Q: The target is a YolD-like family protein from Shouchella.

Target sequence: GELDDDRWWKIGEIIMDALNHTLVVRLTYWQDGYYIDKDCHIYKVDELNKRIRIEYGPSDDSKREWIDTRVIYDVQLV

Starting binder: NEEERLRQPPTPEFRRRGWAEMREALKALAPEAFKDALLRLIVLMTQGTVGEVEAYVREVQARAAEARRRQ

Here is the predicted structure of the unmutated complex.
């Protein structure tokens, strides 16, 4: 869902820090009727398509996925 | 010297200062414009140059000033 400006500002700050320092974040987002939590790295931001690219999973079987910023509920440093 | 400075990637100190300065300008924009500007700022701070960030900051500040005049 949509977030107010203050929450989005803080989320943006965390995304920027995670990109610059390769930090693990806990991403909470809406998918198919449920909120989903993932511990992940944020790998890329696509400003044109308004999405972020995340990488998660075990080191020998990691996955990469695009997450639309409109479904993001929260991002926290782990 | 100035040309060299503008080509440098943002340092952590530059990012913190620029990020804090943009908050009020971004809040003057409409909600969707806020999010779009925030995402572009993130991309420029992480993948761009000092010159690109500074040019974008000036652009957003001009948009914010115009938005305030229309209130």
């Amino acid at each position: 869902g949509e977030l107010d400006d203050d929450r989005w500002w803080k989320i943006g700050e965390i995304i920027m820090d995670a990109l610059n320092h390769t930090l693990v974040v806990r991403l909470t987002y809406w998918q198919d009727g449920y909120y989903i939590d993932k511990d992940c790295h944020i790998y890329k931001v696509d400003e044109l398509n308004k999405r972020i690219r995340i990488e998660y999973g075990p080191s020998d079987d990691s996955k990469r996925e695009w997450i639309d910023t409109r479904v993001i509920y929260d991002v926290q440093l782990v | 010297n100035e040309e060299e400075r503008l080509r440098q990637p943002p340092t952590p100190e530059f990012r913190r200062r620029g990020w804090a300065e943009m908050r009020e300008a971004l809040k003057a924009l409409a909600p969707e414009a806020f999010k779009d500007a925030l995402l572009r700022l993130i991309v420029l701070m992480t993948q761009g140059t000092v010159g690109e960030v500074e040019a974008y900051v000036r652009e957003v500040q001009a948009r914010a000033a115009e938005a305030r005049r229309r209130q």

A: All structures and shifts in binding here are predictions, not measurements.

Q: The first step gives the binder serine in place of Arg23 and leucine in place of Ile42. Arg23 forms a salt bridge with target Asp6 and touches Trp9, while Ile42 meets Gly12, Ile15 and Met16. Is this a downgrade?

A: Yes, a predicted downgrade, so the starting design stays. Ser23 keeps only target Trp9, and Leu42 trades Gly12 for Val45. Leucine's different branching may fit less well, but the two changes cannot be judged separately.

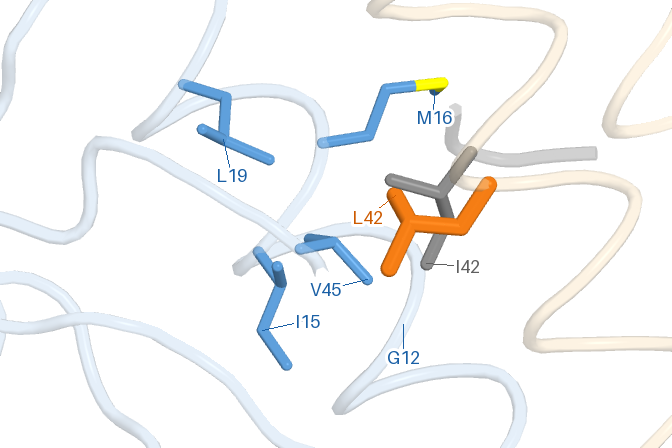
Leucine (orange) in place of binder Ile42 (gray), with target Gly12, Ile15, Met16 and Val45 in blue. Here and below, any dashes link polar atoms that lie close in one sampled model; the text counts only contacts that most of the models share.

Q: Binder Leu39, on helix 3, rests against target Lys50 and Thr69. With tryptophan in its place, would binding get stronger?

A: No, predicted binding stays about the same, and leucine remains. The ring reaches target Ile15, Val45, Ile52, Thr69 and Ile72, but binder Phe34 and Val43 each lose a contact, perhaps offsetting that.

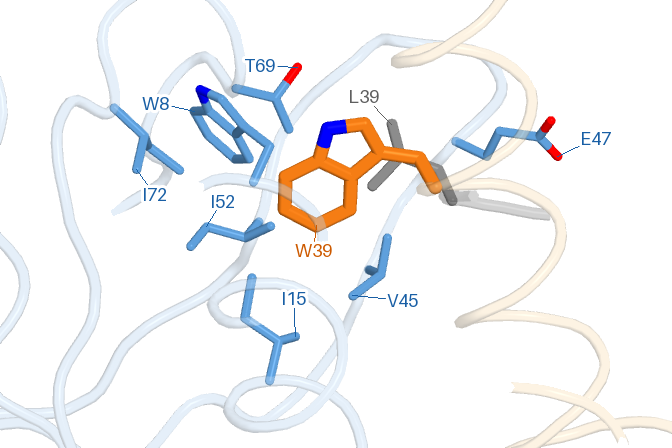
Tryptophan in place of binder Leu39, with target Ile15, Val45, Ile52, Thr69 and Ile72.

Q: Binder Arg15, on helix 2, lies against target Met16 and Asn20. Is glutamine in its place likely to strengthen binding?

A: Yes, that is the prediction, and this becomes the best design so far. Gln15 hydrogen-bonds to target Asn20, suggesting that a shorter, neutral amide suits that partner.

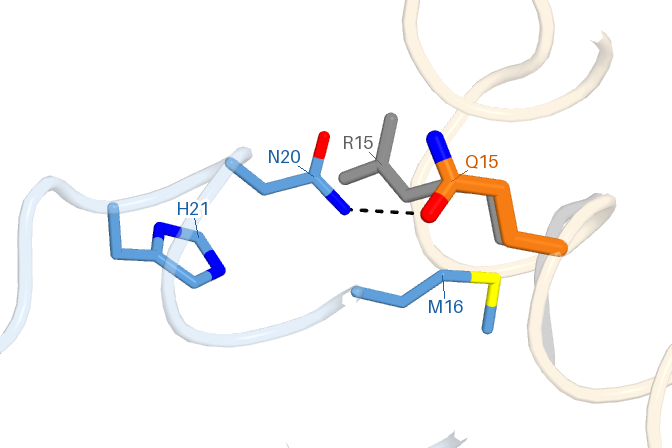
Glutamine in place of binder Arg15, with target Met16, Asn20 and His21.

Q: Gain, loss or no change from glutamate in place of binder Gln47, which only grazes target Val45?

A: No change is predicted, so it is not kept. Glu47 pairs with target Lys44, but a salt bridge may barely repay the cost of drawing its charges away from water.

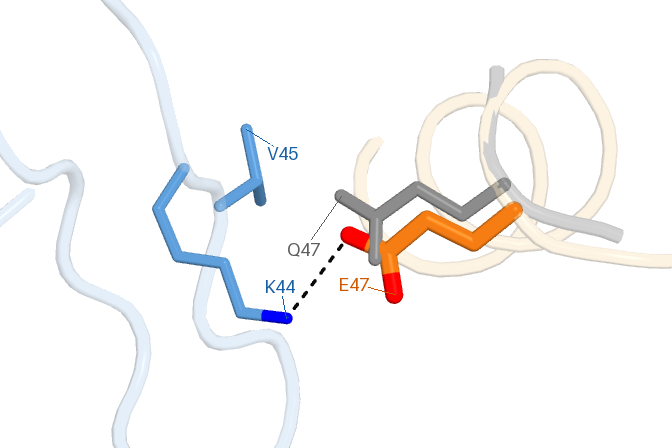
Glutamate in place of binder Gln47, with target Lys44 and Val45.

Q: Binder Lys35 lies along target Trp8. Should glutamate in its place count as a downgrade from the best design so far?

A: Yes, a computed downgrade. Glu35 keeps that contact and adds a hydrogen bond to target Thr69, so the contacts don't explain it. Negative charge may be unwelcome on this acidic target.

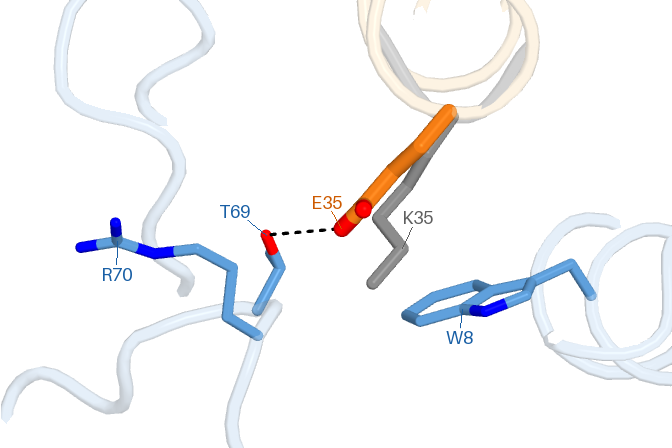
Glutamate in place of binder Lys35, with target Trp8, Thr69 and Arg70.

Q: Suppose the binder carries arginine in place of Lys35, by target Trp8, and methionine in place of Leu39, by target Lys50 and Thr69. Would it bind more strongly?

A: No, binding is expected to weaken instead. Arg35 still meets target Trp8, while Met39 shifts to Trp8 and Val45. Flexible methionine may anchor less well, though either change could be responsible.

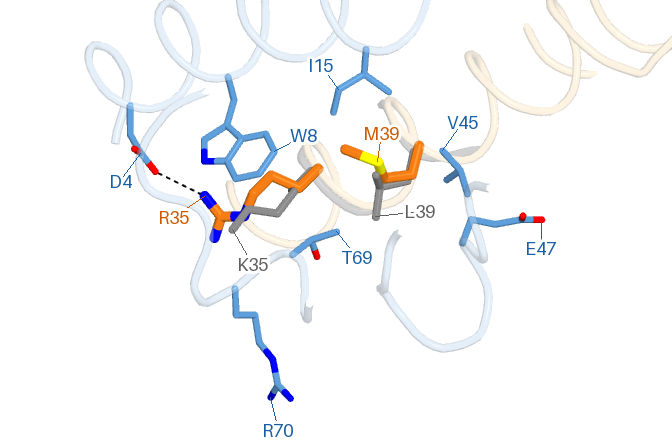
Arginine and methionine in place of binder Lys35 and Leu39, with target Trp8, Val45 and Thr69.

Q: Binder Lys27 forms salt bridges with target Glu2 and Asp6. Is isoleucine in its place likely to help?

A: No, it is predicted to be neutral, and lysine stays. Ile27 merely brushes target Asp5, while binder Arg40 regains a salt bridge with target Glu47. The lysine's pairings seem dispensable.

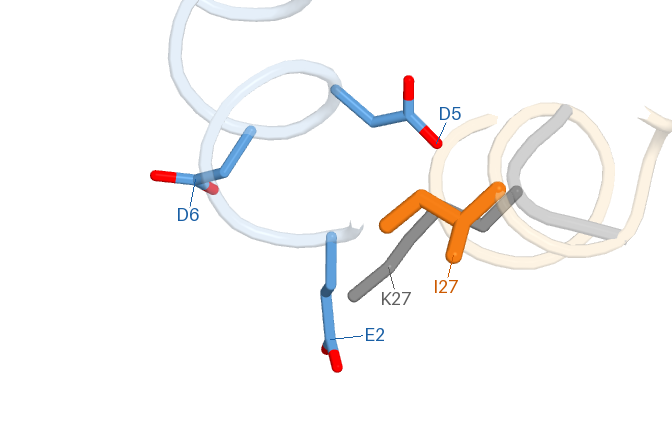
Isoleucine in place of binder Lys27, with target Glu2, Asp5 and Asp6.

Q: Binder Phe34 touches target Asp5, Trp8 and Trp9, and its neighbor Lys35 also touches Trp8. Gain, loss or no change from methionine in place of Phe34 and phenylalanine in place of Lys35?

A: A large predicted loss. Met34 lets go of target Trp8, while Phe35 meets Trp8 and Thr69. Removing the ring at 34 may be costly, but this step does not isolate it.

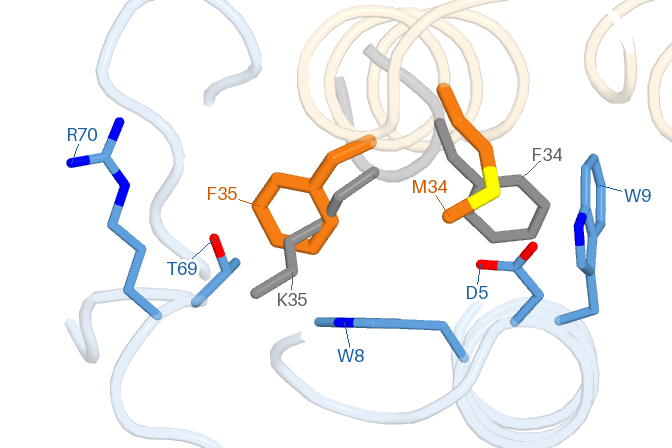
Methionine and phenylalanine in place of binder Phe34 and Lys35, with target Asp5, Trp8, Trp9 and Thr69.

Q: Binder Gln15 hydrogen-bonds to target Asn20, and binder Thr46 sits against target Leu19. Is isoleucine in place of Gln15, with aspartate in place of Thr46, a downgrade?

A: Yes, a steep one in the predictions. Ile15 touches target Met16 but lacks the hydrogen bond, and Asp46 finds no lasting partner. Both the missing amide and a charge near nonpolar Leu19 could contribute.

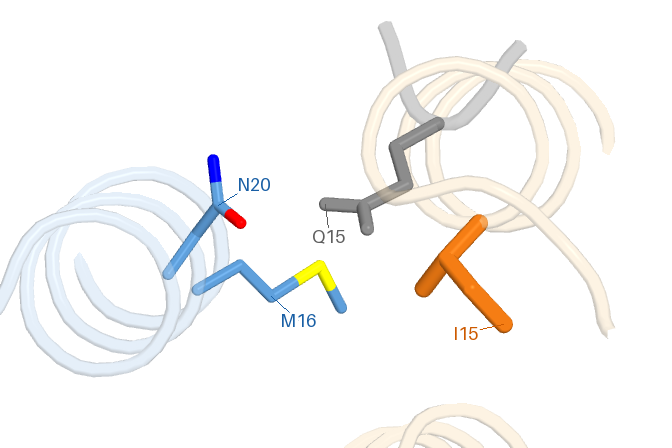
Isoleucine in place of binder Gln15, with target Met16 and Asn20.

Q: If the binder carried glutamate in place of Leu38, which nestles against target Trp8 and Trp9, would binding get stronger?

A: No, it is predicted to weaken sharply. The variant cannot be placed reliably on the target, so its contacts are unknown. Burying a charge beside those rings is the probable cost.

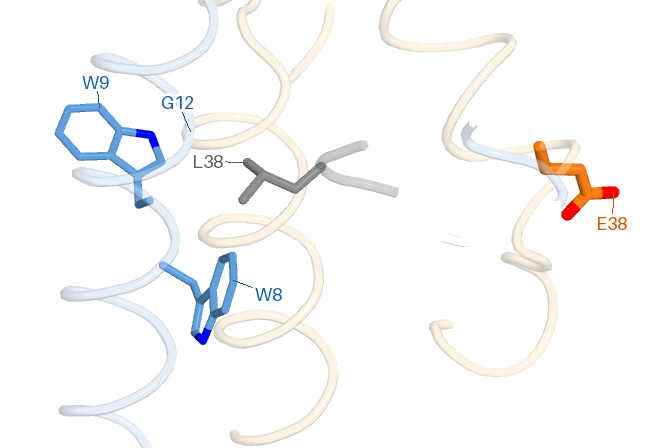
Glutamate in place of binder Leu38, laid onto the earlier design's pose, with target Trp8, Trp9 and Gly12.

Q: Binder Ile42 covers target Gly12 and Ile15, and binder Val43 meets target Val45 and Glu47. Are tyrosine in place of Ile42 and lysine in place of Val43 likely to strengthen binding?

A: No, modelled binding is far weaker, and the arrangement of the complex is uncertain. Tyrosine may be too bulky for this close approach, or lysine too polar beside target Val45.

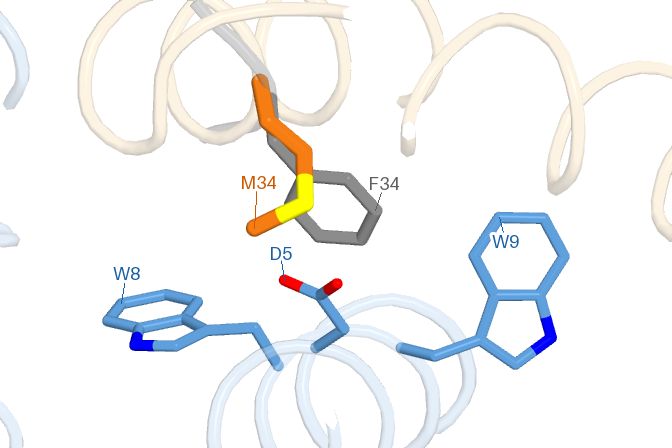
Tyrosine and lysine in place of binder Ile42 and Val43, with target Gly12, Ile15, Val45 and Glu47.

Q: That step and its figure belong one place later, so the conversation needs to start over in the proper order.

---

Q: The target is a YolD-like family protein from Shouchella, and the step that precedes the tyrosine and lysine pair gives the binder tryptophan in place of Gln15, partner of target Asn20, and methionine in place of Phe34, which touches target Asp5, Trp8 and Trp9. Gain, loss or no change?

A: A large computed loss. Trp15 rests on target Met16 without the hydrogen bond, and Met34 keeps only target Asp5. Either lost interaction could matter.

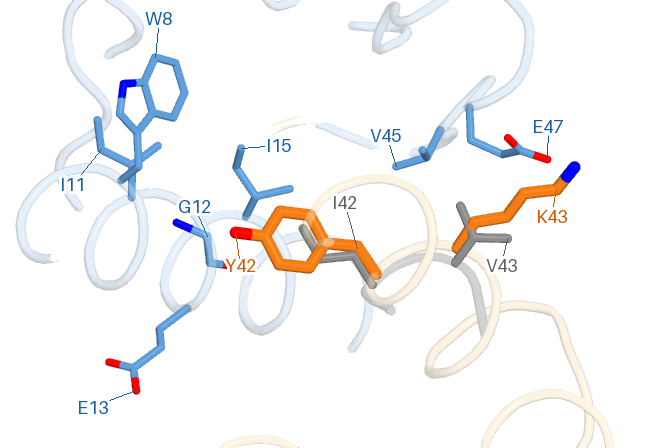
Tyrosine and lysine in place of binder Ile42 and Val43, with target Trp8, Gly12, Ile15 and Val45.

Q: Binder Pro31 skims target Asp5, and binder Ile42 covers target Gly12 and Ile15. Is lysine in place of Pro31, with methionine in place of Ile42, a downgrade?

A: Yes, a predicted downgrade. Lys31 gains a salt bridge with target Asp4 and Met42 keeps the same partners, so the contacts offer no explanation.

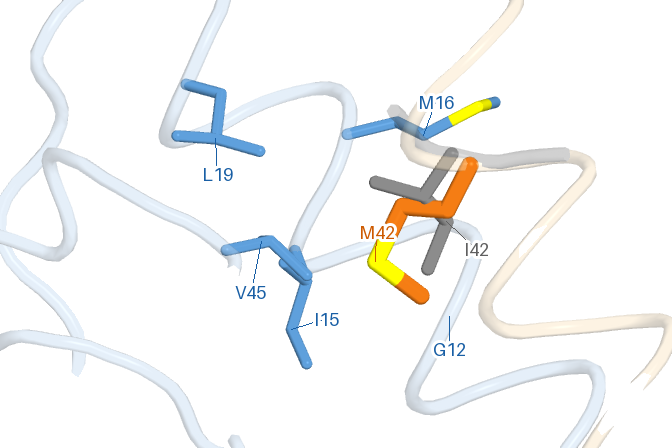
Methionine in place of binder Ile42, with target Gly12, Ile15 and Met16.

Q: Binder Leu39 still touches target Lys50 and Thr69. Now that the binder has Gln15, would tryptophan in place of Leu39 strengthen binding?

A: Yes, predicted binding gets stronger, making this the best design so far. The ring again spans target Ile15, Val45, Ile52, Thr69 and Ile72, probably filling that largely hydrophobic patch better. Why it helps only now is unclear.

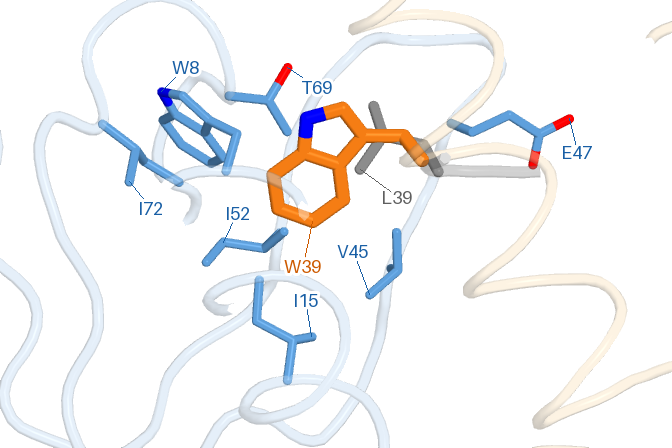
Tryptophan in place of binder Leu39, with target Ile15, Val45, Ile52, Thr69 and Ile72.

Q: Binder Arg23 pairs with target Asp6 and leans on Trp9. Is lysine in its place likely to help?

A: No, it is computed to be neutral, and arginine stays. Lys23 keeps target Trp9 without the salt bridge, suggesting that the bridge adds little.

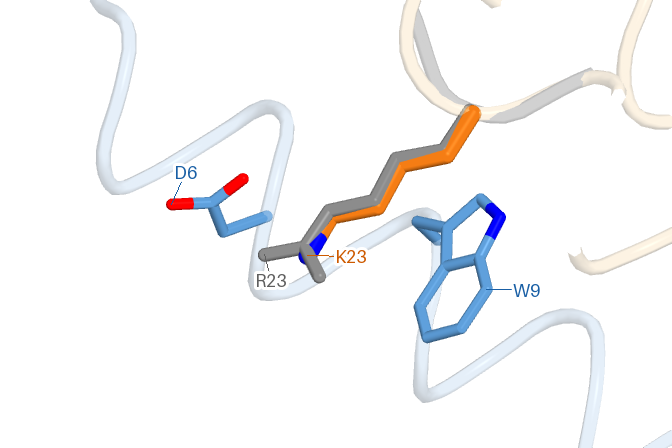
Lysine in place of binder Arg23, with target Asp6 and Trp9.

Q: Gain, loss or no change from phenylalanine in place of binder Leu41, which has no consistent contact with the target?

A: A large predicted loss. Phe41 finds no partner either, while binder Trp19 moves its hydrogen bonding from target Trp9 to Glu13. The new ring may crowd Trp19.

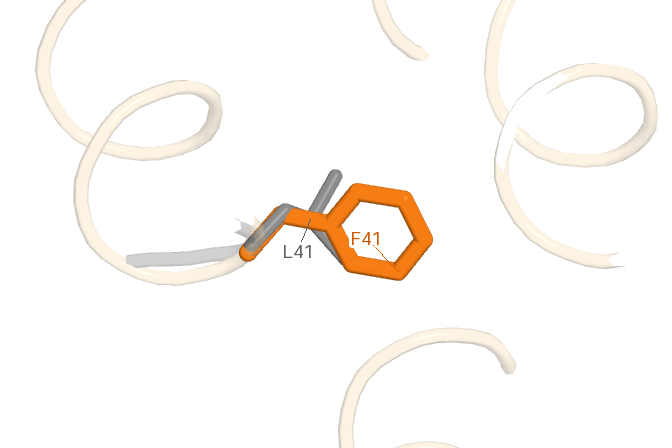
Phenylalanine in place of binder Leu41, with no target residue near enough to draw.

Q: Binder Phe34 now touches target Asp5 and Trp8. Is methionine in its place, alone, a downgrade?

A: Yes, a severe predicted downgrade. Met34 retains only target Trp8. A flat, rigid ring seems important here, which could also account for much of the loss in both earlier pairs containing this change.

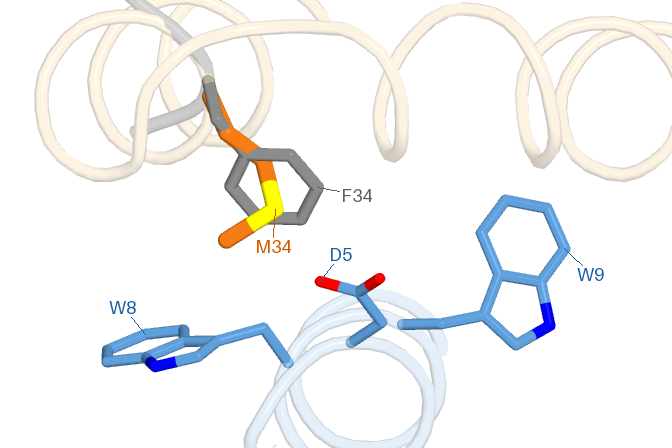
Methionine in place of binder Phe34, with target Asp5, Trp8 and Trp9.

Q: If the binder carried proline in place of Lys27, which pairs with target Asp6, would it bind more strongly?

A: No, binding is expected to weaken. Pro27 just grazes target Asp5. Isoleucine does likewise without penalty, so proline's disturbance of helix 2 is the likelier cause.

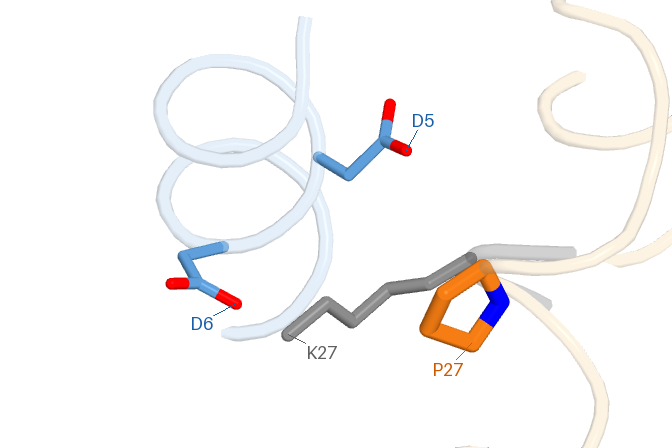
Proline in place of binder Lys27, with target Asp5 and Asp6.

Q: Binder Trp19 hydrogen-bonds to target Trp9 and covers it along with Gly12, Glu13 and Met16, while binder Leu41 has no stable target partner. Are arginine in place of Trp19 and phenylalanine in place of Leu41 likely to strengthen binding?

A: Yes, the prediction improves, and both are kept. Arg19 lies along target Trp9, Glu13 and Met16, forming salt bridges with Glu13 and Asp17. Phe41 now reaches target Trp9 and Met16, plausibly using room the tryptophan vacates. Since Phe41 alone fares badly, the changes may cooperate, though arginine alone is untested.

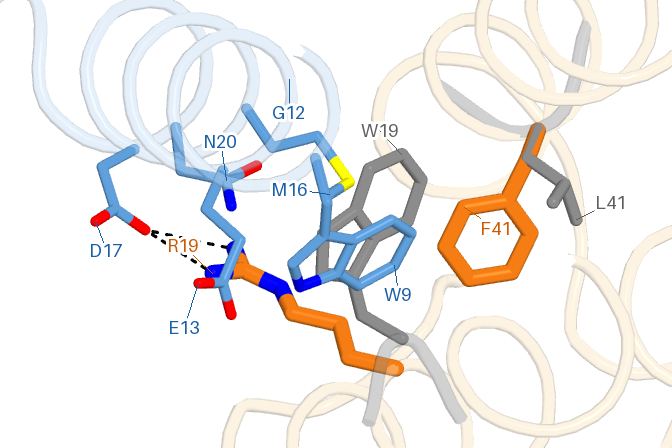
Arginine and phenylalanine in place of binder Trp19 and Leu41, with target Trp9, Glu13, Met16 and Asp17.

Q: Which design is best overall?

A: The binder with Gln15, Arg19, Trp39 and Phe41, predicted to bind far better than the start: NEEERLRQPPTPEFQRRGRAEMREALKALAPEAFKDALWRFIVLMTQGTVGEVEAYVREVQARAAEARRRQ

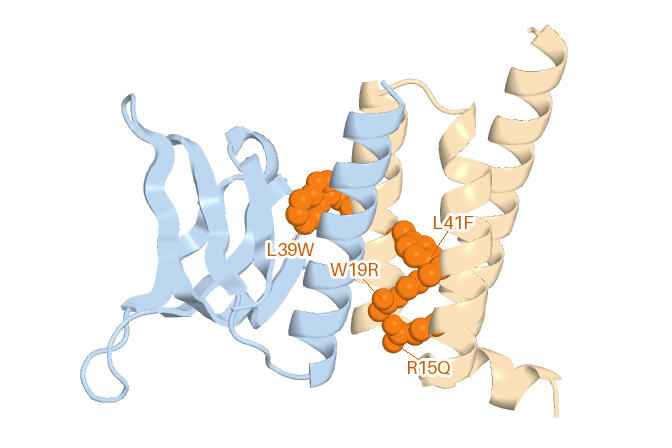
The final complex, with the target pale blue, the binder pale orange and side chains that differ from the start as orange spheres.

Q: What does this target want from a binder?

A: The predictions favor a hydrophobic face on binder helix 3: aromatic Phe34 by target Asp5, Leu38 against target Trp8 and Trp9, and a large ring at 39 on the patch around target Ile15, Val45, Ile52 and Ile72. Isoleucine seems suited to position 42, over target Gly12, though its replacements all come paired with other changes.

On helix 2, they favor an amide at 15 for target Asn20, and Arg19 for target Glu13 and Asp17, accompanied by Phe41 reaching across from helix 3 to target Trp9 and Met16. Salt bridges from binder positions 23, 27 and 47 appear to matter little. The predictions disfavor negative charge at 35 or 38, methionine at 34, proline at 27, and Phe41 while Trp19 remains.